Q: The target is a GntR family transcriptional regulator from Holdemania, possibly just one domain: MDKLEIYNQLKEEIIDLKIEPGALISENEISRRFEVSRTPVRDVFLRLCNDGLLEVLPQRGTKVSLIDMELVMATINMRTIVEIQILKDGIERRTPVQLQQLKMDLERQRQAIAQKRTPDEFYALDSEFHEHIFAIAGQRAMWQIINQMKVHYSRFRMLDVKANFSMNELLHEHEEIVEIVEKRQRERCGEVMRYHLEGGVRRLHDRIQGEFSRYFLLPPDETETQLPESGQRY

The starting design is an 84-residue minibinder: MSKEDKEFVKILKKYVKKLKKAKNNKEAAKIVIEALEEIFDNVDSTQLKEQFLALLMKALKGSAEEQYELLEKFLAEREKEQES

This is the structural model for those sequences.
């Protein structure tokens, strides 16, 4: 297995929450698992650190980073501002062919749910749906910029789907968005898109502070001691 | 400098001043998000919106000071372009 394959495998396991936030992993364990020397594994770990998925703990090894809820919220707020405007532009610009593409996106999502496909497979379809809206608005490049943040909050979205079984709710919200585009309902763009993009926060709110709190960076408080190079410092 | 460039620079100046006064990283992030909203509401240029969005993606990863420095540097570069 080459270096790129090891990187993709580990990244997938971290994003899918198969390797939990806060878990300790070591170059030696990974070298043994994939039956390779430590040199390619060290390079993979460096790349995952640059992605923000791993952090080095001096003399303790390497930790899967905790989920930074402030970064998740910033990403959601940013997407909301941008995607409301994109949707408003899209309702004015869409062609019948582009509208049919959105309807086909909905059918693929329905089939993924009926076939019990994984959360990853559904969120790939979700991403394509949003990308097509940007394309209708003539602003696909702007989606490419937003999509670079996907790694930063993908674990939050994965937690939402796994814990809340939210695929049907998300599909229903996508159906409302397509109705807005078909009927050119500009007045509904803001409310419907905001509700859709804030949904994970709404569904996970109490659980982040409860059963899932170990996955998230602790809120700053006045009693926090001087910490070593934890994820909080990035 | 076009009318859109002047509006963009005007908004950017406003938020760079606010960002200089930010007390912590959370307040700084709120200020840059507010700037994004005002730019998207008042600037029609897709290119300026894309450039600001890309800048914001870098800024939000940083401390309040780093966010200020990135936006202030970007503003300074835009003002120099007026002197062509």
């Amino acid at each position: 297995m080459d270096k790129l394959e090891i990187y993709n495998q580990l990244k997938e396991e971290i994003i899918d929450l198969k390797i939990e936030p806060g878990a300790l992993i070591s170059e030696n364990e990974i070298s043994r698992r994939f039956e390779v020397s430590r040199t390619p594994v060290r390079d993979v770990f460096l790349r995952l650190c640059n992605d923000g998925l791993l952090e080095v703990l001096p003399q303790r090894g390497t930790k899967v980073s905790l989920i930074d809820m402030e970064l998740v919220m910033a990403t959601i707020n940013m997407r909301t501002i941008v995607e409301i405007q994109i949707l408003k532009d899209g309702i004015e610009r869409r062609t019948p062919v582009q509208l049919q593409q959105l309807k086909m996106d909905l059918e693929r999502q329905r089939q993924a749910i009926a076939q019990k496909r994984t959360p990853d497979e559904f969120y790939a379809l979700d991403s394509e749906f949003h990308e097509h809206i940007f394309a209708i608005a003539g602003q696909r490049a702007m989606w490419q910029i937003i999509n670079q943040m996907k790694v930063h909050y993908s674990r939050f979205r994965m937690l939402d789907v796994k814990a809340n079984f939210s695929m049907n709710e998300l599909l229903h919200e996508h159906e409302e968005i397509v109705e807005i585009v078909e009927k050119r309902q500009r007045e509904r763009c803001g409310e419907v898109m905001r509700y859709h993009l804030e949904g994970g926060v709404r569904r996970l709110h109490d659980r982040i502070q409860g059963e899932f709190s170990r996955y998230f960076l602790l809120p700053p408080d006045e009693t926090e001691t001087q910490l070593p190079e934890s994820g909080q410092r990035y | 400098m076009s009318k859109e460039d002047k509006e963009f620079v005007k908004i950017l100046k406003k938020y760079v001043k606010k960002l200089k006064k930010a007390k912590n990283n959370k307040e700084a992030a709120k200020i840059v998000i507010e700037a994004l909203e005002e730019i998207f509401d008042n600037v029609d240029s897709t290119q300026l919106k894309e450039q600001f969005l890309a800048l914001l993606m870098k800024a939000l990863k940083g401390s309040a000071e780093e966010q200020y420095e990135l936006l202030e540097k970007f503003l300074a570069e835009r003002e120099k372009e007026q002197e062509s």

Where do they meet?

A: Every structure and binding outcome here is a computed prediction, not a measurement. The binder's second and third helices lie against a mostly helical, nonpolar patch that includes target Met78, Ile81, Val82, Met142, Ile145 and Met149. Binder helix 2 supplies Ile33, Leu36, Glu37 and Phe40, while helix 3 supplies Thr46, Glu50, Leu53, Leu56, Met57, Leu60 and Lys61.

Q: Can a candidate with the swaps L36F, L53A and L56Y out-bind the start?

A: No, it is predicted to fall far short. Binder Leu53 touches target Met78, Val82, Met142, Ile145 and Ile146, whereas alanine reaches only Met142. Phe36 adds target Val82 and Tyr56 hydrogen-bonds to the backbone of target Ala74, but the binder shifts and sheds other contacts. The gains probably cannot replace the lost leucine packing.

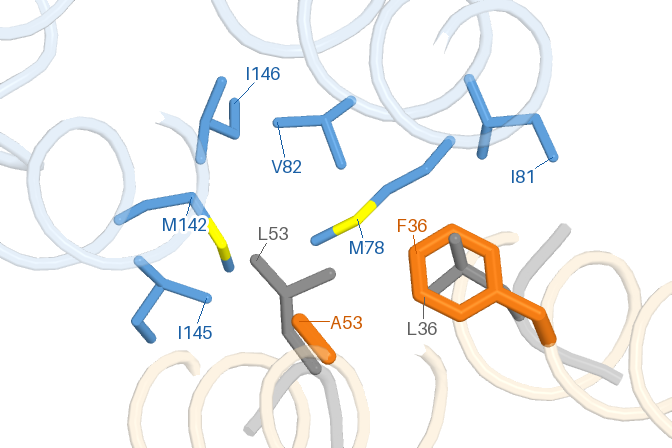
L53A and L36F near target Met78, Val82 and Met142, with old side chains gray, new ones orange and target residues blue. The close-ups each come from a single predicted structure, whose polar contacts are dashed; the text counts only contacts that most of the models share.

Q: Do E37Q, F40W and L60V undermine what the start already does well?

A: No, they build on it in the prediction, and this becomes the working design. Gln37 still meets target Ile81, and Trp40 keeps phenylalanine's target partners: Ile81, Val82, Gln85 and Met142. Val60 adds target Ala74, and binder Met57 gains target Ile146. Removing a charge beside nonpolar Ile81 may help, though no swap is isolated.

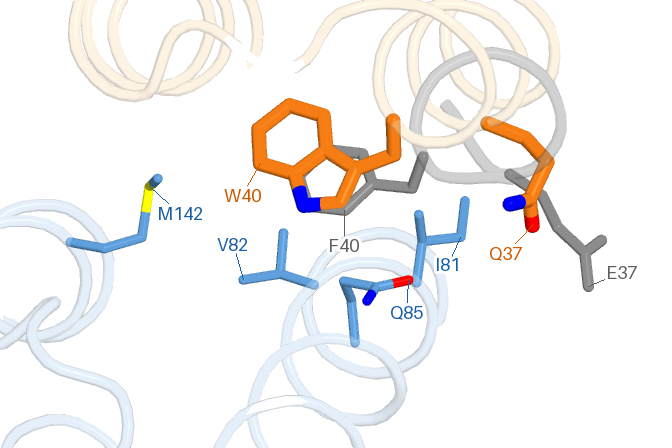
F40W and E37Q beside target Ile81, Val82, Gln85 and Met142.

Q: Tell me plainly whether I33L, L36Y and L53K help or harm binding.

A: They harm predicted binding badly, leaving no reliable placement on the target. Binder Leu53 sits against target Val82, Met142 and Ile145, where burying a charged lysine is likely costly. Tyr36 may also crowd target Met78 and Ile81.

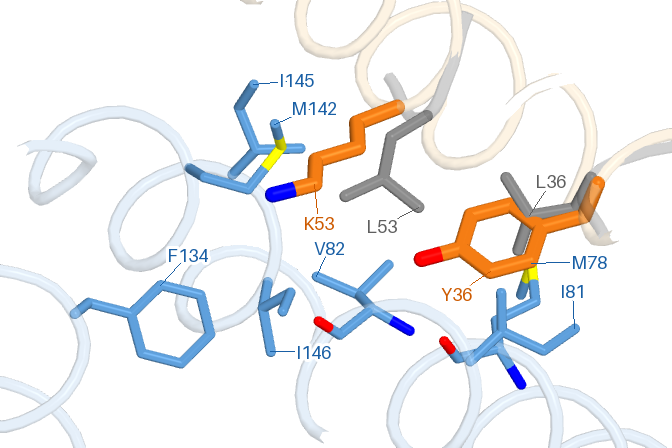
L53K and L36Y, overlaid on the earlier pose, near target Met78, Ile81, Val82 and Met142.

Q: Can I33T, E50D and V60A beat the working design?

A: No, the prediction is far worse, with no settled pose. All three trim side chains that touch the target: Ile33 at Asn77 and Met78, Glu50 at Met142 and Ile145, and Val60 at Ala74 and Met78. Too little nonpolar contact may remain.

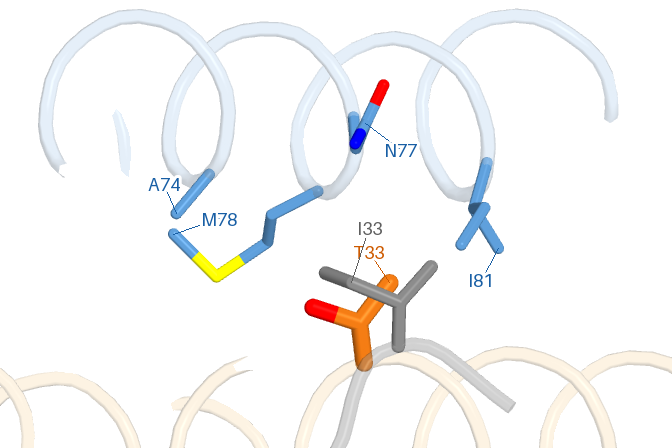
I33T with target Ala74, Asn77, Met78 and Ile81.

Q: Do I33Y, E50W and V60Y undermine the working design?

A: Yes, severely in the prediction, and the binder's position becomes uncertain. The same three positions now carry large rings, which may not fit against target Met78, Met142 and their neighbors.

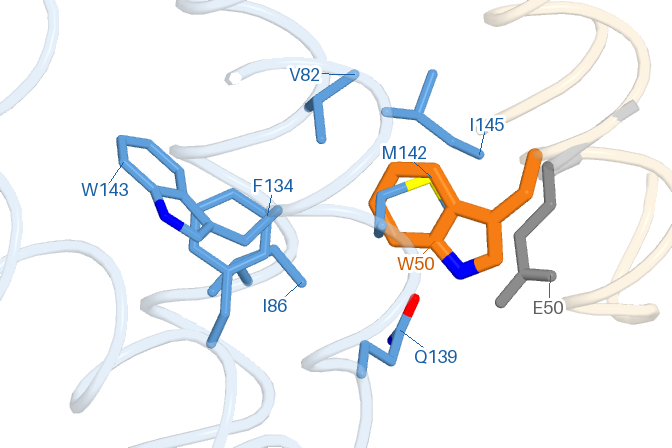
E50W, superimposed on the earlier pose, near target Gln139, Met142 and Ile145.

Q: Do K26Y, E50F and K61E help or harm?

A: They do great harm to modelled binding. Binder residue 26 trades target Glu229 for Glu70, Phe50 adds target Ala141, and residue 61 still only grazes the surface. Meanwhile, binder Ile33 loses target Asn77 and Val60 loses target Ala74. These modest exchanges don't explain so large a drop.

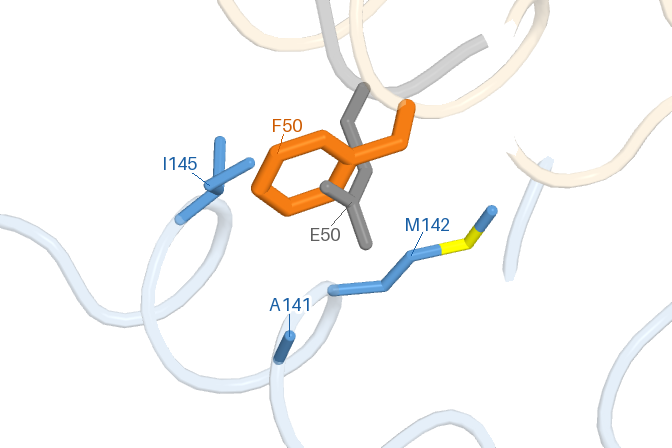
E50F beside target Ala141, Met142 and Ile145.

Q: Can the Q37M, T46S, E50K candidate bind better?

A: No, it is predicted to do far worse, and has no dependable pose. In the working design, Gln37 meets target Ile81, Thr46 meets target Gln139, and Glu50 lies on target Met142 and Ile145. Reversing the charge at 50 could matter, but those contacts include no salt bridge to lose.

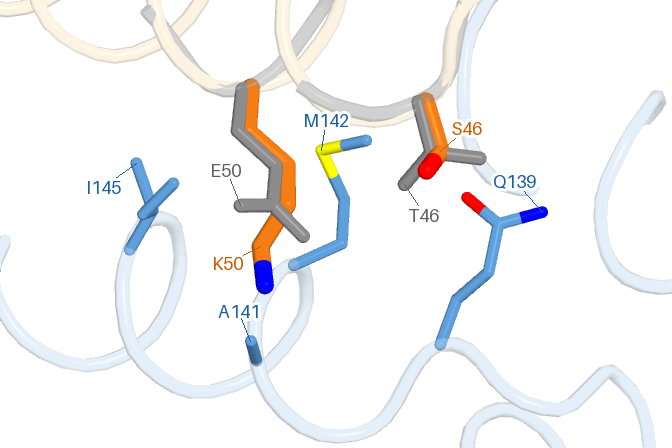
E50K and T46S, laid onto the earlier pose, near target Gln139, Met142 and Ile145.

Q: Do W40V, A54V and L56I undercut the existing interface?

A: Yes, the computed loss is large. Val40 retains target Ile81 but gives up Val82, Gln85 and Met142, suggesting that it is too short to span the patch a ring covers. Val54 only brushes target Met142, and Ile56's firmer contact with target Met78 apparently cannot compensate.

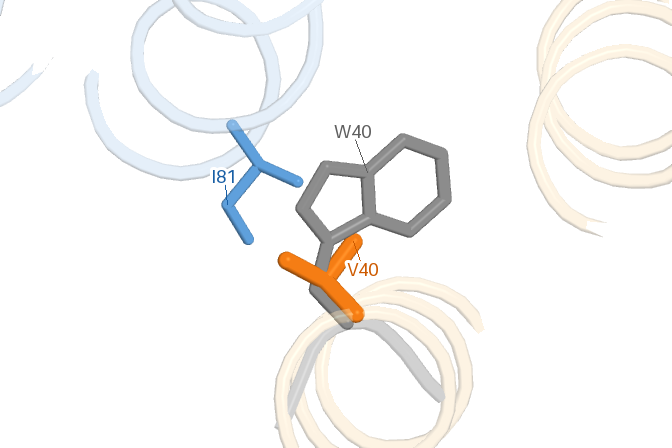
W40V beside target Ile81, with the old binder laid onto the new pose.

Q: Plainly, are K26S, E50H and A54Y a help or a harm?

A: A large predicted harm, with no trustworthy placement. Serine lacks the reach of binder Lys26, which touches target Glu229. His50 and Tyr54 both put rings near target Ile145, so crowding is possible, but the cause is unresolved.

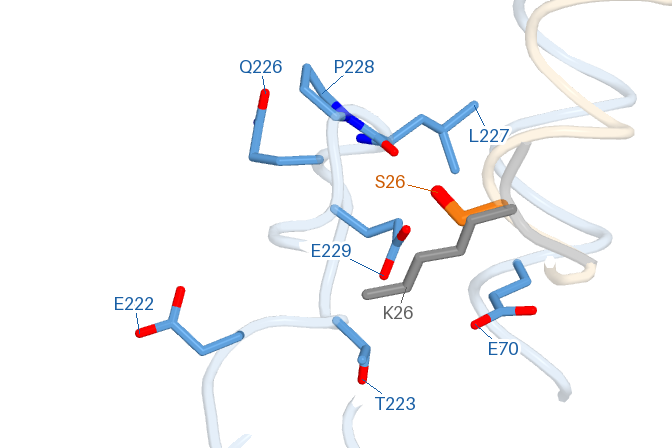
K26S, overlaid on the earlier pose, with target Glu70, Glu222 and Glu229.

Q: Can I33M, L36M and V60S out-bind the working design?

A: No, this candidate falls short in the prediction. Both methionines keep their predecessors' target partners. Ser60, however, loses target Ala74 and only skims Met78 and Leu71, while binder Met57 loses target Ile146. A small polar side chain at 60 probably suits this greasy surface poorly.

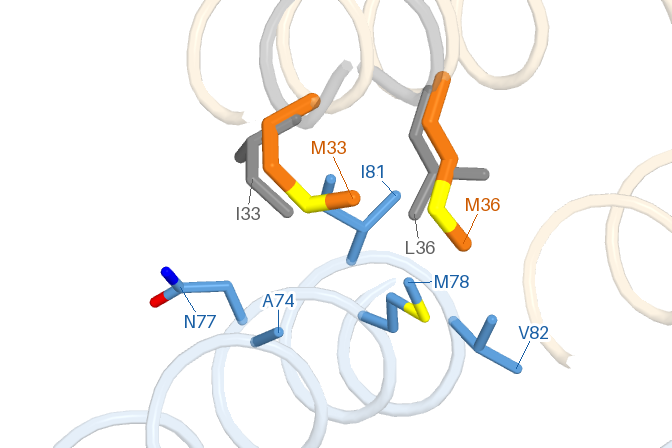
I33M and L36M beside target Asn77, Met78 and Ile81.

Q: Do K26Y, I33N and W40V undermine binding?

A: Yes, heavily, according to the prediction, and no clear pose emerges. Asparagine puts a polar amide where binder Ile33 meets target Met78, and valine removes the ring that reaches target Val82, Gln85 and Met142. Either could weaken helix 2's packing.

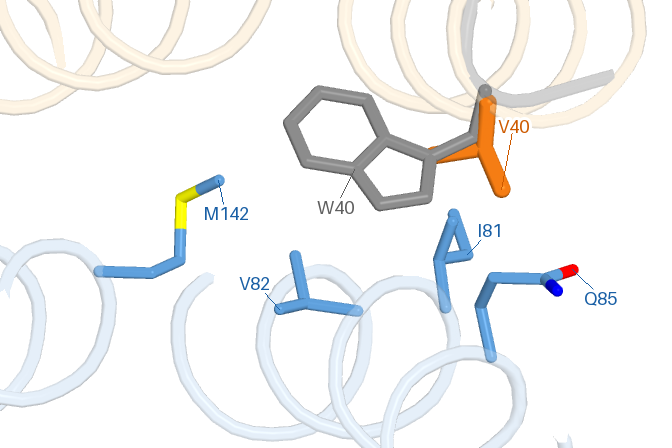
W40V, placed on the earlier pose, with target Ile81, Val82, Gln85 and Met142.

Q: Tell me whether N24R, Q37V and W40I help or harm.

A: They harm computed binding greatly, leaving the pose in doubt. Binder Asn24 is a loop residue with no lasting target contact, whereas Gln37 and Trp40 both rest on target Ile81. Isoleucine keeps position 40 nonpolar, so the result hints that a ring's breadth matters too.

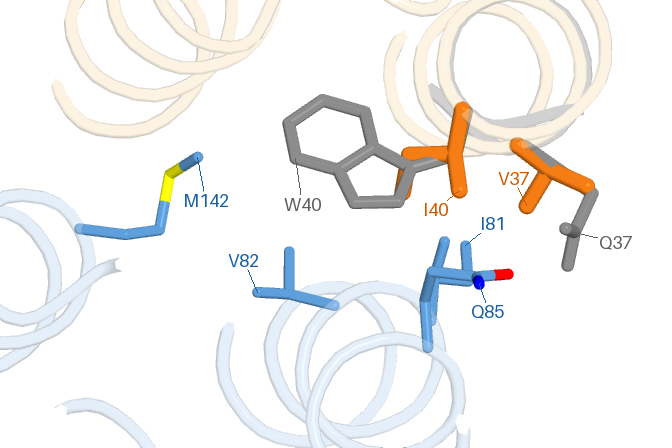
W40I and Q37V, overlaid on the earlier pose, near target Ile81, Val82, Gln85 and Met142.

Q: Can K26Q, L53A and L56M outdo the working design?

A: No, they are expected to fall far short, and the binder cannot be placed with confidence. Binder Leu56 hardly meets target Met78, but Leu53 sits against target Val82, Met142 and Ile145. Alanine there plausibly leaves a hollow in the interface.

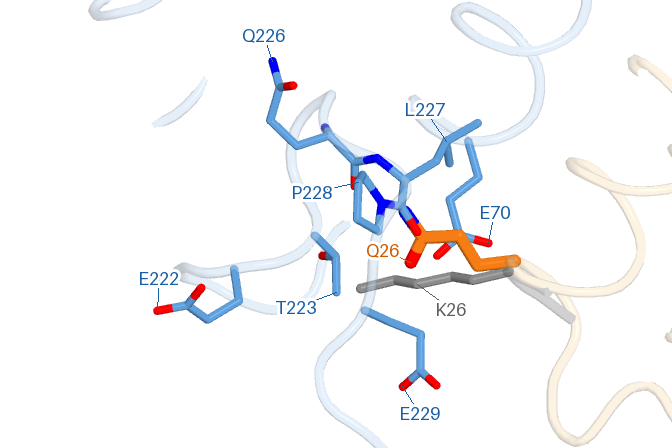
K26Q, superimposed on the earlier pose, with target Glu70, Glu222 and Glu229.

Q: Do K49V, E50D and K61H erode what the binder does well?

A: Yes, predicted binding drops steeply, with no convincing pose. Binder Lys49 only brushes target Met142, and Lys61 skims target Leu71 and Met149. Aspartate keeps Glu50's charge but is a carbon shorter, so it may reach target Met142 and Ile145 less well.

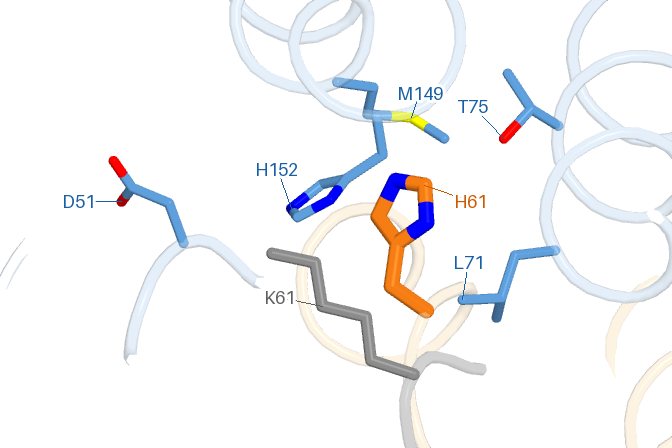
K61H with target Leu71, Met149 and His152.

Q: Do N24T, I33V and W40F help or harm?

A: Neither, really: predicted binding is about the same, so the working design stays. Phe40 covers the same target residues as tryptophan, suggesting that either ring serves. Val33 keeps target Asn77 and exchanges Met78 for Ala74, while Thr24 finds no regular partner.

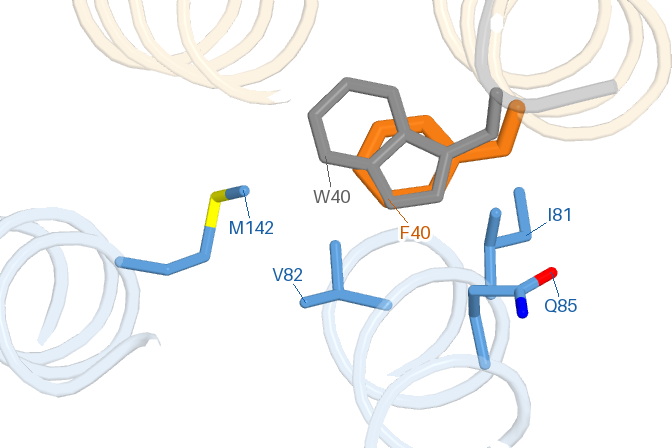
W40F beside target Ile81, Val82, Gln85 and Met142.

Q: Can the N24V, L53V, L56Q candidate pull ahead?

A: No, it trails far behind in the prediction. Val53 keeps target Met142 but loses Val82 and Ile145. Gln56 settles against target Met78, binder Val60 leaves it, and Val24 makes no steady contact. Valine at 53 seems to lack leucine's reach.

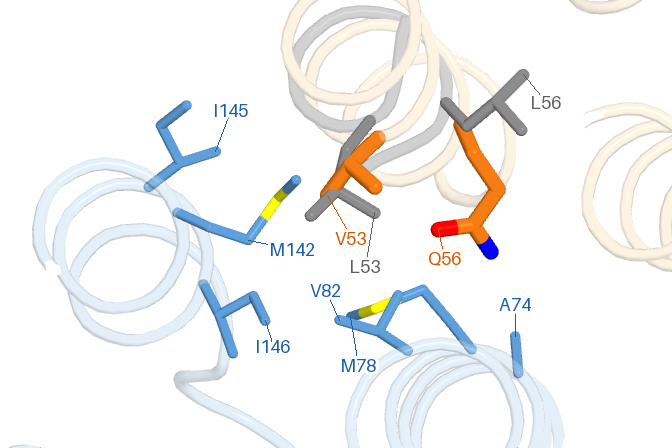
L53V and L56Q near target Met78, Val82, Met142 and Ile145.

Q: Do W40F, M57V and V60L undermine the working design?

A: No, they are predicted to build on it, and all three are kept. Phe40 preserves the ring's contacts. Val57 leaves target Met78 and Ile146 for Ile145 and Gln148, retaining Met149. Leu60 keeps target Ala74 and trades Met78 for Met149. Binder Ala54 and Leu56 now rest on target Ile145 and Met78, respectively. Helix 3 may sit more snugly, though no single swap can take the credit.

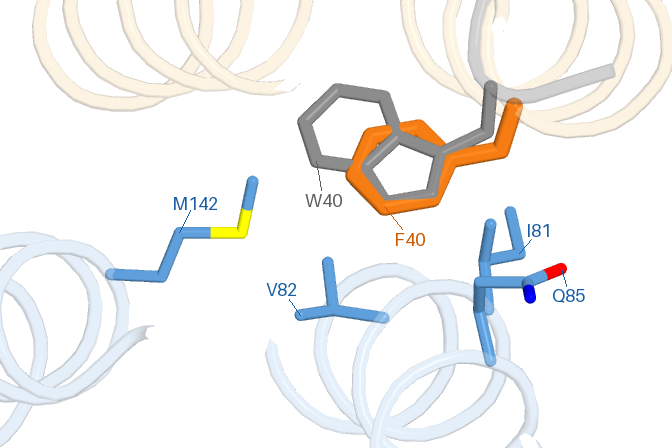
W40F with target Ile81, Val82, Gln85 and Met142.

Q: Which design comes out best overall?

A: That last candidate does: MSKEDKEFVKILKKYVKKLKKAKNNKEAAKIVIEALQEIFDNVDSTQLKEQFLALLVKALKGSAEEQYELLEKFLAEREKEQES

It is predicted to bind better than the start, with a confidently modelled interface. Because positions 40 and 60 return to their original residues, its net swaps are just E37Q and M57V.

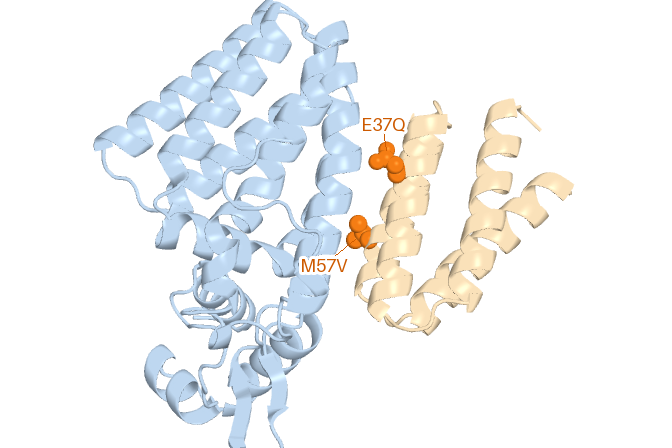
The final complex, with the target pale blue, the binder pale orange, and the E37Q and M57V side chains as orange spheres.

Q: So what does this target want from a binder?

A: The predictions favor closely fitted nonpolar packing across target Met78, Ile81, Val82, Met142, Ile145 and Met149. The binder's apparent anchors are an aromatic ring at 40, either phenylalanine or tryptophan, and leucine at 53. Around them, the favored designs carry isoleucine or valine at 33, leucine at 36 and 56, neutral glutamine at 37, and leucine or valine at 60, with valine at 57 in the best. Glu50 is worth keeping, since every candidate replacing it fares far worse.

The predictions disfavor losing the ring at 40, shortening or charging 53, putting polar side chains at 33 or 60, and adding rings around the anchors. Since the swaps always come in groups, each of these preferences remains an inference.